User: How does a small protein grip a site where exposed strand backbone lies beside a helix mixing greasy and acidic side chains? The target is the Lj965 prophage protein.

Target: MDLEKLSDNEVDELIDEAKHFFESFTLNVPLGKFNEDHIVLGESSNLKYVWHGYKGRLDTKYSLHIRFKQNNAHLVRLCINGTRHHNYDGTIVEGNHIHLYRYVNNSIVSYAYPLDDYIFNSNDELENAIEKFLQFVHIRTDKNDTSRQALN

Starting minibinder: MADSATVVFVLPADRELVGVSATRSADGRISAVTLTYRRKGDDLPFSRPEELAEPLDADASVRVLVRRPGASEPSATYDATFRNGELASLVRR

Predicted starting complex, target first:
Amino acid sequence: MDLEKLSDNEVDELIDEAKHFFESFTLNVPLGKFNEDHIVLGESSNLKYVWHGYKGRLDTKYSLHIRFKQNNAHLVRLCINGTRHHNYDGTIVEGNHIHLYRYVNNSIVSYAYPLDDYIFNSNDELENAIEKFLQFVHIRTDKNDTSRQALN
Amino acid sequence: MADSATVVFVLPADRELVGVSATRSADGRISAVTLTYRRKGDDLPFSRPEELAEPLDADASVRVLVRRPGASEPSATYDATFRNGELASLVRR
């Protein structure tokens, strides 16, 4: 699997792969700025990702993404109350959208789709959007990471 | 006389409070509490600060009233006791 040339089917497989956070942590959801990165491991691929959450001081705009640690290409990015996005093919989506990794014309692009067919809602508060995002990319958080406990 | 405060925390029914800690201001008094919670059966906690109307002494107590969204009555009450700004006990009533 070449992270520089993923097919749409390979993208779907990586989105659907079970993953877990590398270390335990608490997500601080402050009234102000939110900006956190956490390492994620793909359980079948052994790929490393970075999960990233950002919310500026104003509560209306936030983004969440998961990117490959190796090449920093985004697998999935959710944007809420962001700017209108123009895709390479002329398609325009409003400020509430989800980007998926696409390989087009020998380059990686972040192709934006409206939220209509996705579990995300522009009215979701950051915490709810985080939980939906973890579900969407299959990052497990229930009684997780038995690989470490298997050594006991 | 002991310093004390009451904090109302709106928390959906599928969440549970799992921790309370204190934030101290420069003068050493407790200016906020941080409420740690998670979805039942989940291992990823979230935390949220709650500013206090008035700072408390570092030896203080905080009552946390947990309410469900839209409810007028608490679903749970916790008493947190702090000594030297550290949690000494957390008791559910």
């Amino acid at each position: 699997m070449d992270l520089e040339k993923l097919s749409d089917n390979e993208v779907d497989e990586l989105i659907d792969e079970a993953k877990h956070f590398f270390e335990s942590f608490t997500l601080n959801v402050p009234l102000g700025k939110f900006n956190e990165d956490h390492i994620v491991l793909g359980e079948s691929s052994n790929l490393k990702y970075v999960w990233h959450g950002y919310k500026g001081r104003l509560d209306t705009k936030y983004s969440l993404h998961i990117r490959f640690k190796q090449n920093n290409a985004h697998l999935v990015r959710l944007c809420i109350n962001g700017t209108r996005h123009h895709n390479y093919d002329g398609t325009i989506v409003e400020g509430n959208h989800i980007h998926l990794y696409r390989y087009v014309n020998n380059s990686i692009v972040s192709y934006a789709y409206p939220l209509d067919d996705y579990i995300f809602n522009s009215n979701d508060e950051l915490e709810n959007a985080i939980e939906k995002f973890l579900q969407f990319v299959h990052i497990r958080t229930d009684k997780n990471d038995t690989s470490r406990q298997a050594l006991n | 006389m002991a310093d004390s405060a009451t904090v109302v925390f709106v928390l959906p029914a599928d969440r549970e409070l799992v921790g309370v800690s204190a934030t101290r201001s420069a003068d050493g008094r407790i200016s906020a509490v941080t409420l740690t919670y998670r979805r039942k059966g989940d291992d990823l906690p979230f935390s949220r600060p709650e500013e206090l109307a008035e700072p408390l002494d570092a030896d203080a107590s905080v009552r946390v009233l947990v309410r469900r969204p839209g409810a007028s009555e608490p679903s749970a009450t916790y008493d947190a006791t702090f000594r030297n700004g550290e949690l000494a006990s957390l008791v559910r009533r």

Expert: It must satisfy the backbone, cover nonpolar surface and give buried charges partners. Every structure and outcome here is computed, with nothing measured. Mutated residues are the binder's, and the residues they touch are the target's.

User: What about Pro45 to Lys with Glu51 to Pro? Pro45 rests on Thr26 and pairs with Leu27's backbone; Glu51 has no steady partner.

Expert: The mutant is predicted to be tolerated, with no real gain, so the parent sequence stays. Lys45 keeps proline's contacts, and Pro51 meets Leu31.

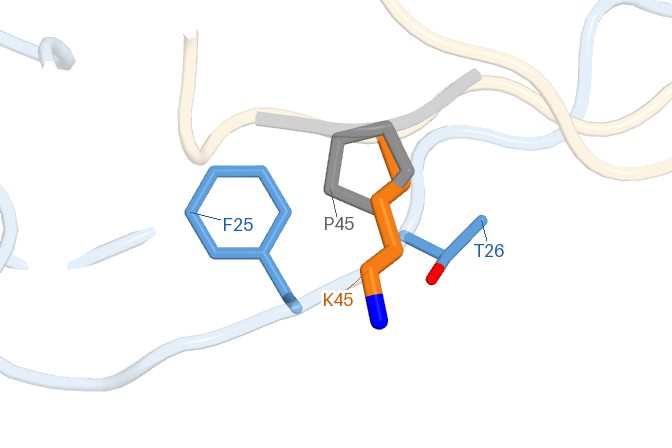
Pro45 to Lys near Phe25 and Thr26, with the old side chain gray, the new orange and the target blue. In every panel, a dashed line is a polar contact in that particular model; the text counts only contacts that most of the models share.

User: And Pro45 to Lys with Arg15 to His and Pro49 to Ala? Arg15 forms salt bridges with Glu127 and Glu131; Pro49 touches Pro30.

Expert: This is predicted to be advantageous and becomes the parent sequence. His15 hydrogen-bonds to Glu131, Ala49 loses contact, and binder Pro12 reaches Glu127. The smaller histidine may let the surfaces settle closer, though no mutation is isolated.

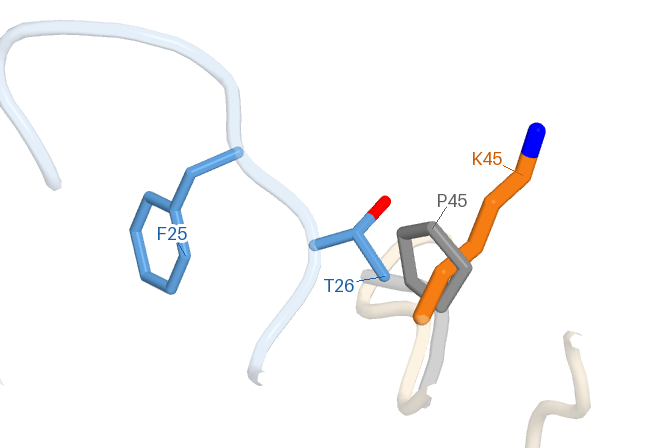
Pro45 to Lys beside Phe25 and Thr26.

User: Phe9 to His, Phe46 to Tyr and Ser47 to Asn? Phe9 is off the interface, Phe46 sits among Leu27, Val29, Glu127, Ile130 and Glu131, and Ser47 pairs with the target strand.

Expert: The calculation strongly disfavors them. Asn47 adds a hydrogen bond to Asn28, but Tyr46 retains only Leu27 and Glu127. His9 might also disturb the binder's fold.

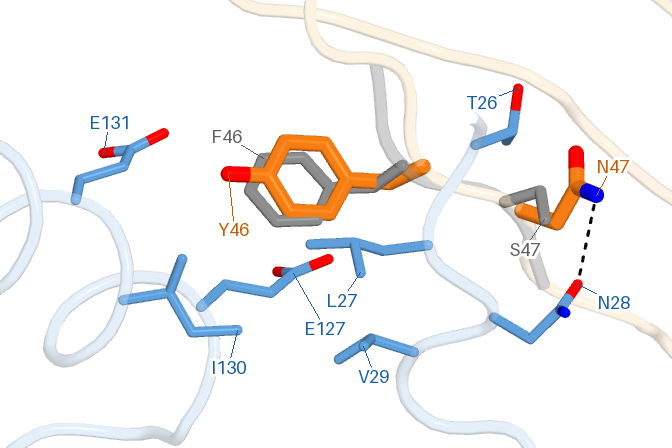
Phe46 to Tyr and Ser47 to Asn near Leu27, Asn28 and Glu127.

User: Arg39 to Val with Phe46 to Leu? Arg39 binds Asn128 and Glu131, and Phe46 spans strand and helix.

Expert: That is predicted to be severely damaging, leaving no reliable placement. Losing a charge partner and a broad ring together probably removes too much.

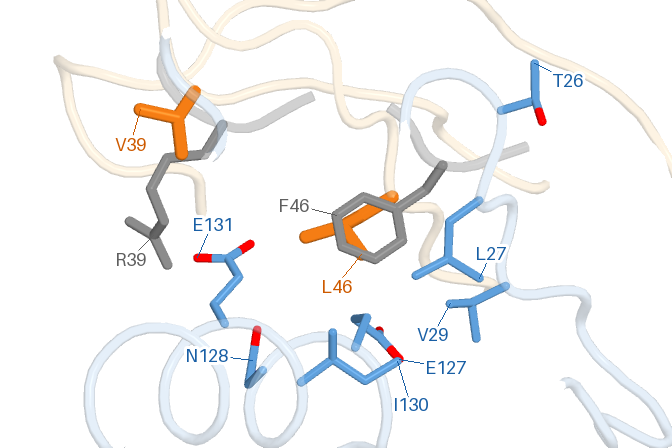
Arg39 to Val and Phe46 to Leu near Leu27 and Glu131.

User: Tyr37 to Phe, Asp42 to Ala and Phe46 to Tyr? Tyr37 hydrogen-bonds to Glu127, and Asp42 to Thr141.

Expert: The set is disfavored by the calculation. Tyr46 gains a hydrogen bond to Glu131, but those from binder positions 15, 37 and 42 vanish, perhaps outweighing it.

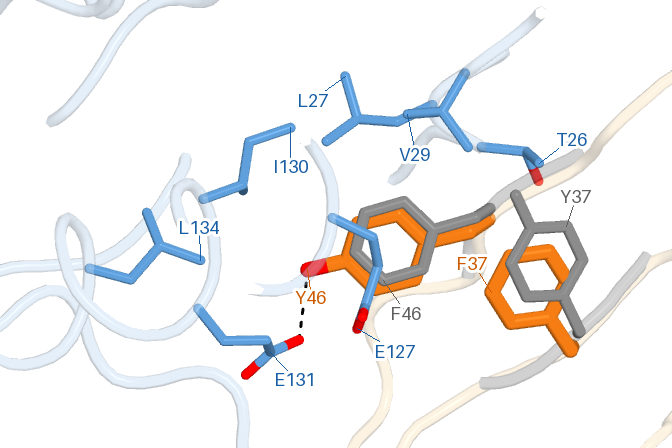
Tyr37 to Phe and Phe46 to Tyr near Glu127 and Glu131.

User: Tyr37 to Glu, Arg39 to Trp and Asp43 to Asn? They hold Glu127, Glu131 and Thr141's backbone, respectively.

Expert: Heavy damage is predicted, and the docking becomes uncertain. Adding an acid while removing a base likely repels the acidic helix.

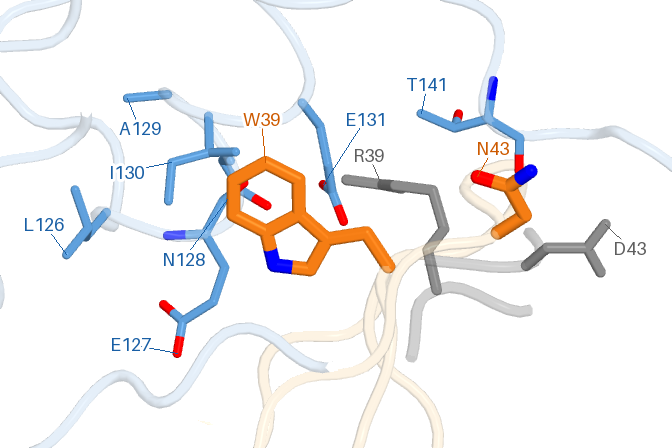
Arg39 to Trp and Asp43 to Asn, overlaid on the parent's pose near Glu131 and Thr141.

User: Pro12 to Gly, Tyr37 to Arg and Arg48 to Ile? All touch Glu127, Arg48 through a salt bridge.

Expert: These are strongly disfavored, with no dependable complex emerging. Arg37 apparently cannot make up for dismantling Glu127's surroundings.

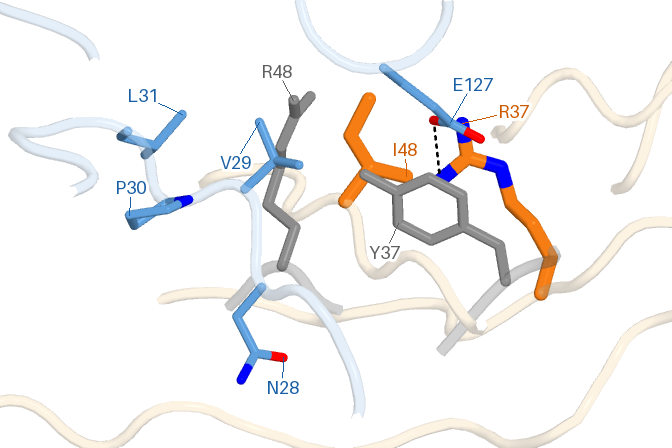
Tyr37 to Arg and Arg48 to Ile near Val29 and Glu127.

User: Tyr37 to Trp, Lys45 to Phe and Ser47 to Gln? Tyr37 meets Glu127, while the others pair with the strand.

Expert: The mutant is predicted to be damaging. The pairing survives, but Trp37 lacks the hydrogen bond and the binder shifts, possibly to fit the added bulk.

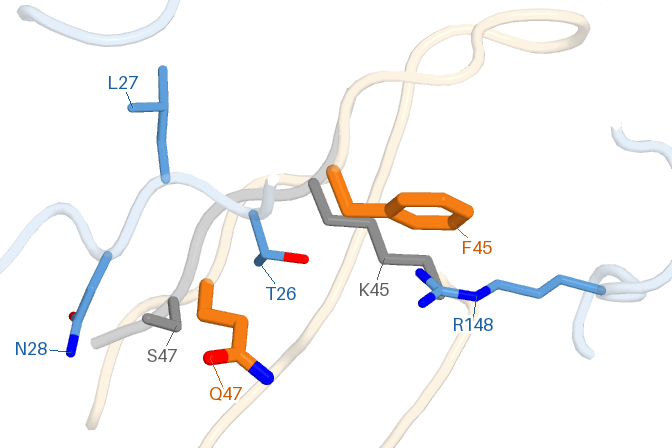
Lys45 to Phe and Ser47 to Gln along Thr26, Leu27 and Asn28.

User: Phe46 to Tyr with Glu50 to Leu? Phe46 lies between strand and helix; Glu50 has no lasting contact.

Expert: The calculation favors this pair, making it the parent sequence. Tyr46 hydrogen-bonds to Glu131 and Glu127's backbone, and binder Arg48 reaches Asp59. The hydroxyl plausibly helps, but earlier Tyr46 mutants lost ground, so context matters, perhaps including the charge removed at 50.

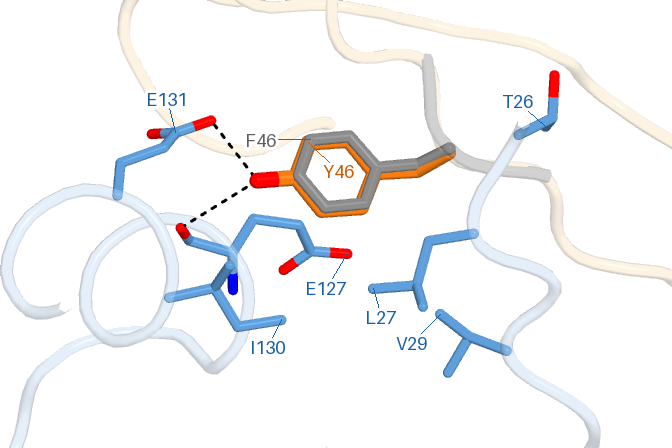
Phe46 to Tyr among Leu27, Glu127 and Glu131.

User: Arg39 to Pro, Ser47 to Tyr and Glu51 to His? Arg39 holds Glu131, Ser47 bonds to the strand and Asn28, and Glu51 is free.

Expert: They are predicted to be very damaging, and no convincing arrangement forms. Proline removes a salt bridge and may distort the binder's strand.

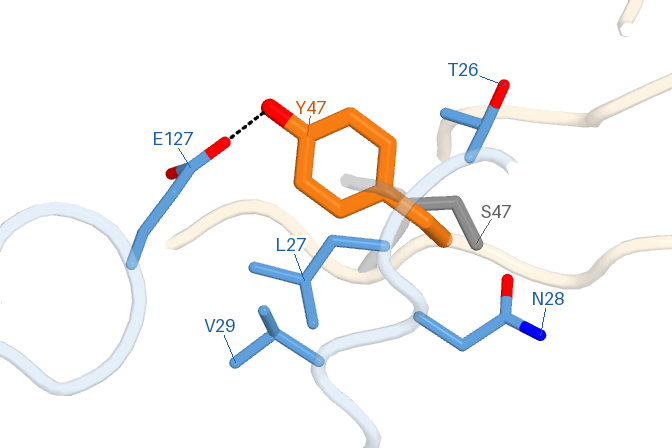
Ser47 to Tyr near Thr26, Asn28 and Val29.

User: Tyr37 to Trp, Asp43 to Gly and Tyr46 to Ile? The tyrosines bond to the helix, and Asp43 to Thr141 and Lys143.

Expert: This mutant is heavily disfavored. Trp37 still touches Glu127, but Gly43 only grazes Thr141 and Ile46 keeps just Leu27, suggesting it cannot reach the helix as a ring does.

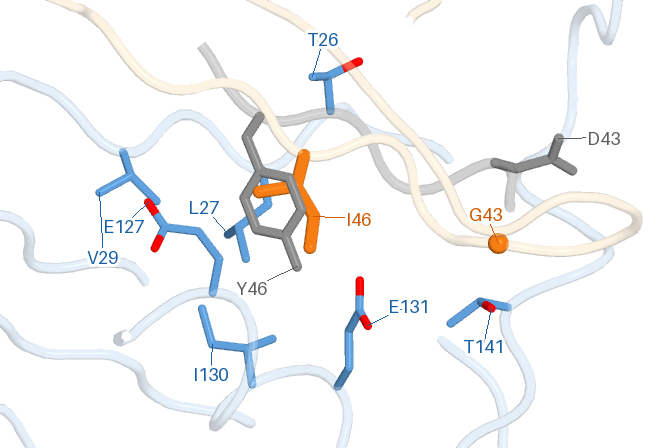
Asp43 to Gly and Tyr46 to Ile near Leu27, Glu127 and Thr141.

User: His15 to Arg with Ala49 to Val? His15 hydrogen-bonds to Glu131, and Ala49 brushes Leu31.

Expert: The pair is predicted to be strongly damaging. Arg15 regains its salt bridges and Val49 skims Asn28, while binder Pro12 and Tyr46 lose contacts with Glu127. The longer arginine may crowd its neighbors, though valine could share the blame.

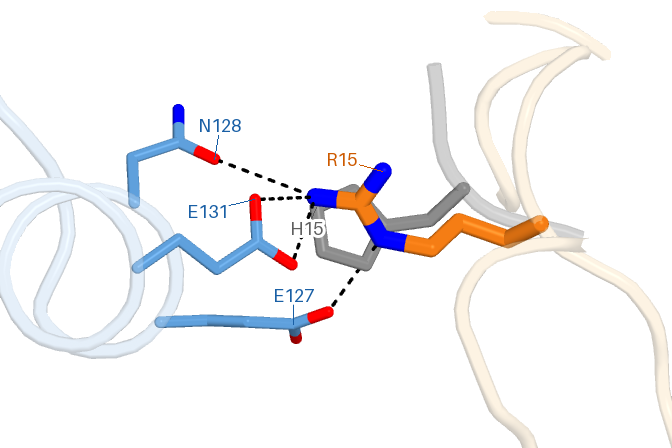
His15 to Arg facing Glu127, Asn128 and Glu131.

User: Asp42 to Ser, Lys45 to Pro and Tyr46 to Phe? They touch Thr141, Thr26 and the helix glutamates, respectively.

Expert: The calculation disfavors them. Pro45 keeps the pairing and Ser42 bonds to Glu131, but that glutamate loses its bonds to binder positions 15, 39 and 46, which may explain the decline.

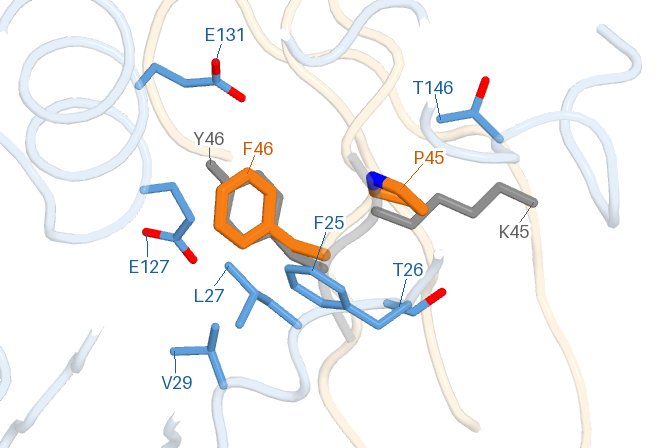
Lys45 to Pro and Tyr46 to Phe near Thr26, Glu127 and Glu131.

User: Lys45 to Arg with Pro69 to Phe? Lys45 lies against Thr26, and Pro69 against Glu125.

Expert: Both together are predicted to be tolerated, leaving the parent sequence unchanged. Arg45 repeats lysine's contacts, probably because backbone matters most there, and Phe69 scarcely reaches Glu125.

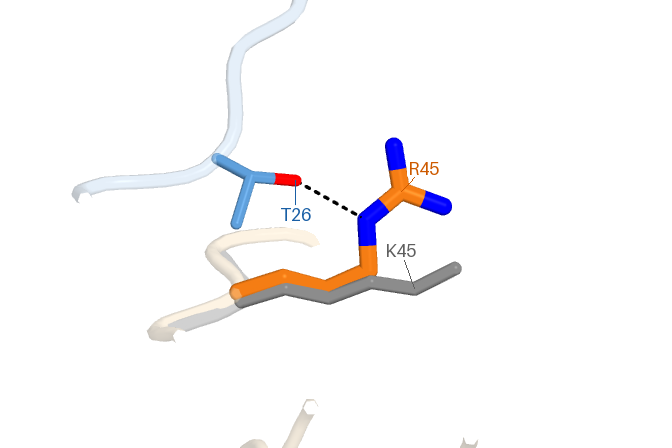
Lys45 to Arg beside Thr26.

User: Asp42 to Ala, Ser47 to Asn and Glu51 to Pro? Asp42 bonds to Thr141, Ser47 to the strand and Asn28, and Glu51 to nothing steadily.

Expert: These are predicted to be advantageous and are carried forward. Asn47 keeps serine's bonds and also nestles against Thr26 and Asn28, while Ala42 and Pro51 make only glancing contacts. Binder Tyr46 reaches Ile130. Closer packing and fewer acids may both help, although each mutation appeared earlier in a mutant that brought no gain.

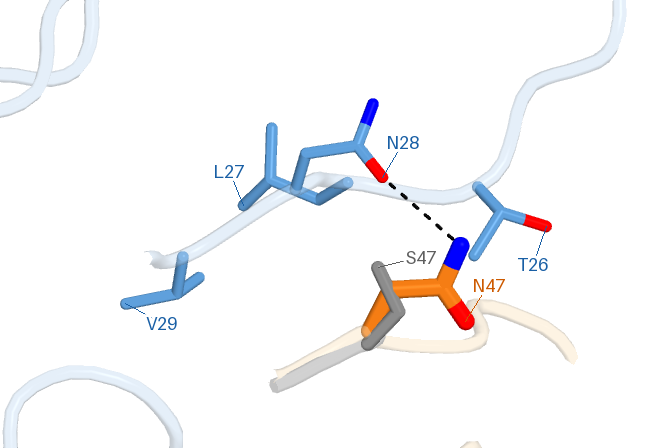
Ser47 to Asn along Thr26, Leu27, Asn28 and Val29.

User: Ala32 to Tyr with Tyr37 to Phe? Ala32 has no stable contact, and Tyr37 hydrogen-bonds to Glu127.

Expert: The mutant is favored by the calculation and becomes the parent sequence. Tyr32 covers Leu31, Phe37 stays against Glu127 without the bond, and the binder shifts, bringing its Pro12 to Asn128 and Glu131. The new nonpolar contact may repay the lost hydroxyl.

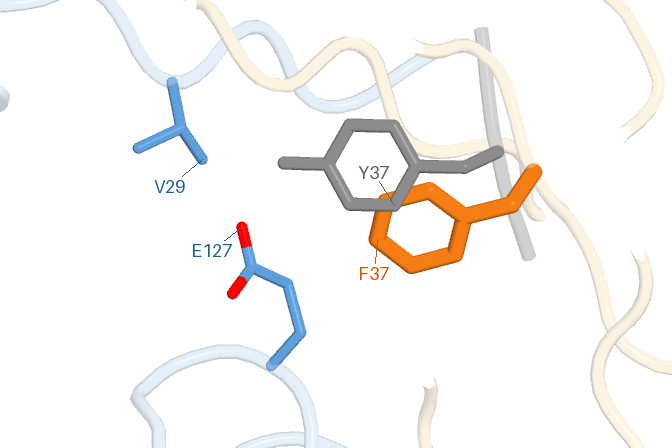
Tyr37 to Phe near Val29 and Glu127.

User: Pro12 to Arg, Arg39 to Gln and Asp43 to Trp? Pro12 lies on the helix, Arg39 now binds Thr141 and Asp142, and Asp43 touches Ser24, Thr141 and Lys143.

Expert: That is predicted to be damaging. Trp43 gains Phe21 and Phe25, but Arg12 keeps only Asn128 and Gln39 forms no salt bridge. Those losses seem to outweigh the aromatic contacts.

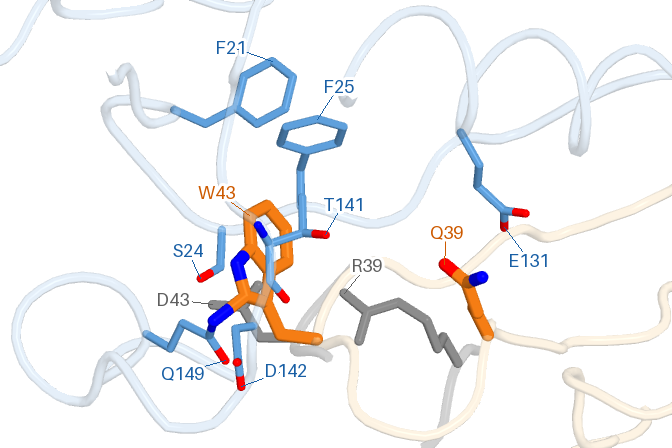
Arg39 to Gln and Asp43 to Trp near Phe25, Thr141 and Asp142.

User: Which design comes out best, and what does this target want?

Expert: The mutant that introduced Tyr32 with Phe37 is best, strongly favored over the start and with a confidently predicted interface.

Final sequence: MADSATVVFVLPADHELVGVSATRSADGRISYVTLTFRRKGADLKYNRALPLAEPLDADASVRVLVRRPGASEPSATYDATFRNGELASLVRR

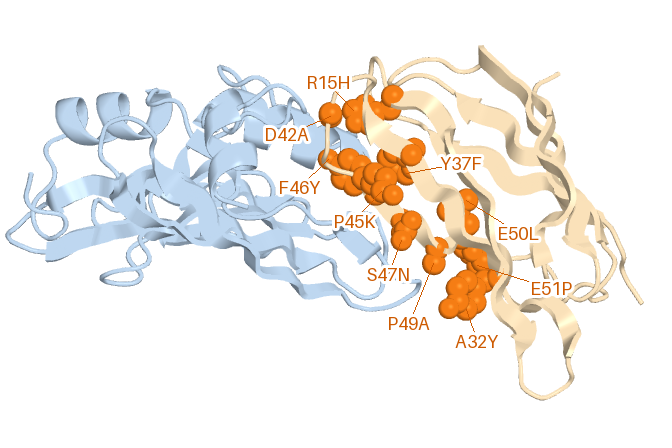
The final complex, with the target pale blue, the binder pale orange and side chains that differ from the start as orange spheres.

The predictions favor a binder strand whose positions 45, 47 and 49 pair with the backbone of target Leu27 and Val29. Position 45 accepts lysine, arginine or proline, while asparagine suits 47 and alanine 49. Position 46 wants an aromatic ring spanning target Leu27 and the helix, here a tyrosine bonded to Glu131.

Against that acidic helix, they favor compact Pro12 and His15 and a phenylalanine or tyrosine at 37. Binder Arg48 pairs with target Asp59 and Glu127, and binder Arg39 with Asp142. At the edges, binder Asp43 holds target Ser24 and Thr141, and binder Tyr32 covers Leu31.

They argue against losing the arginine at 39 or 48, an aliphatic residue at 46, tryptophan or a charge at 37, and arginine at 12 or 15. Because these mutations came in groups, each preference remains an inference.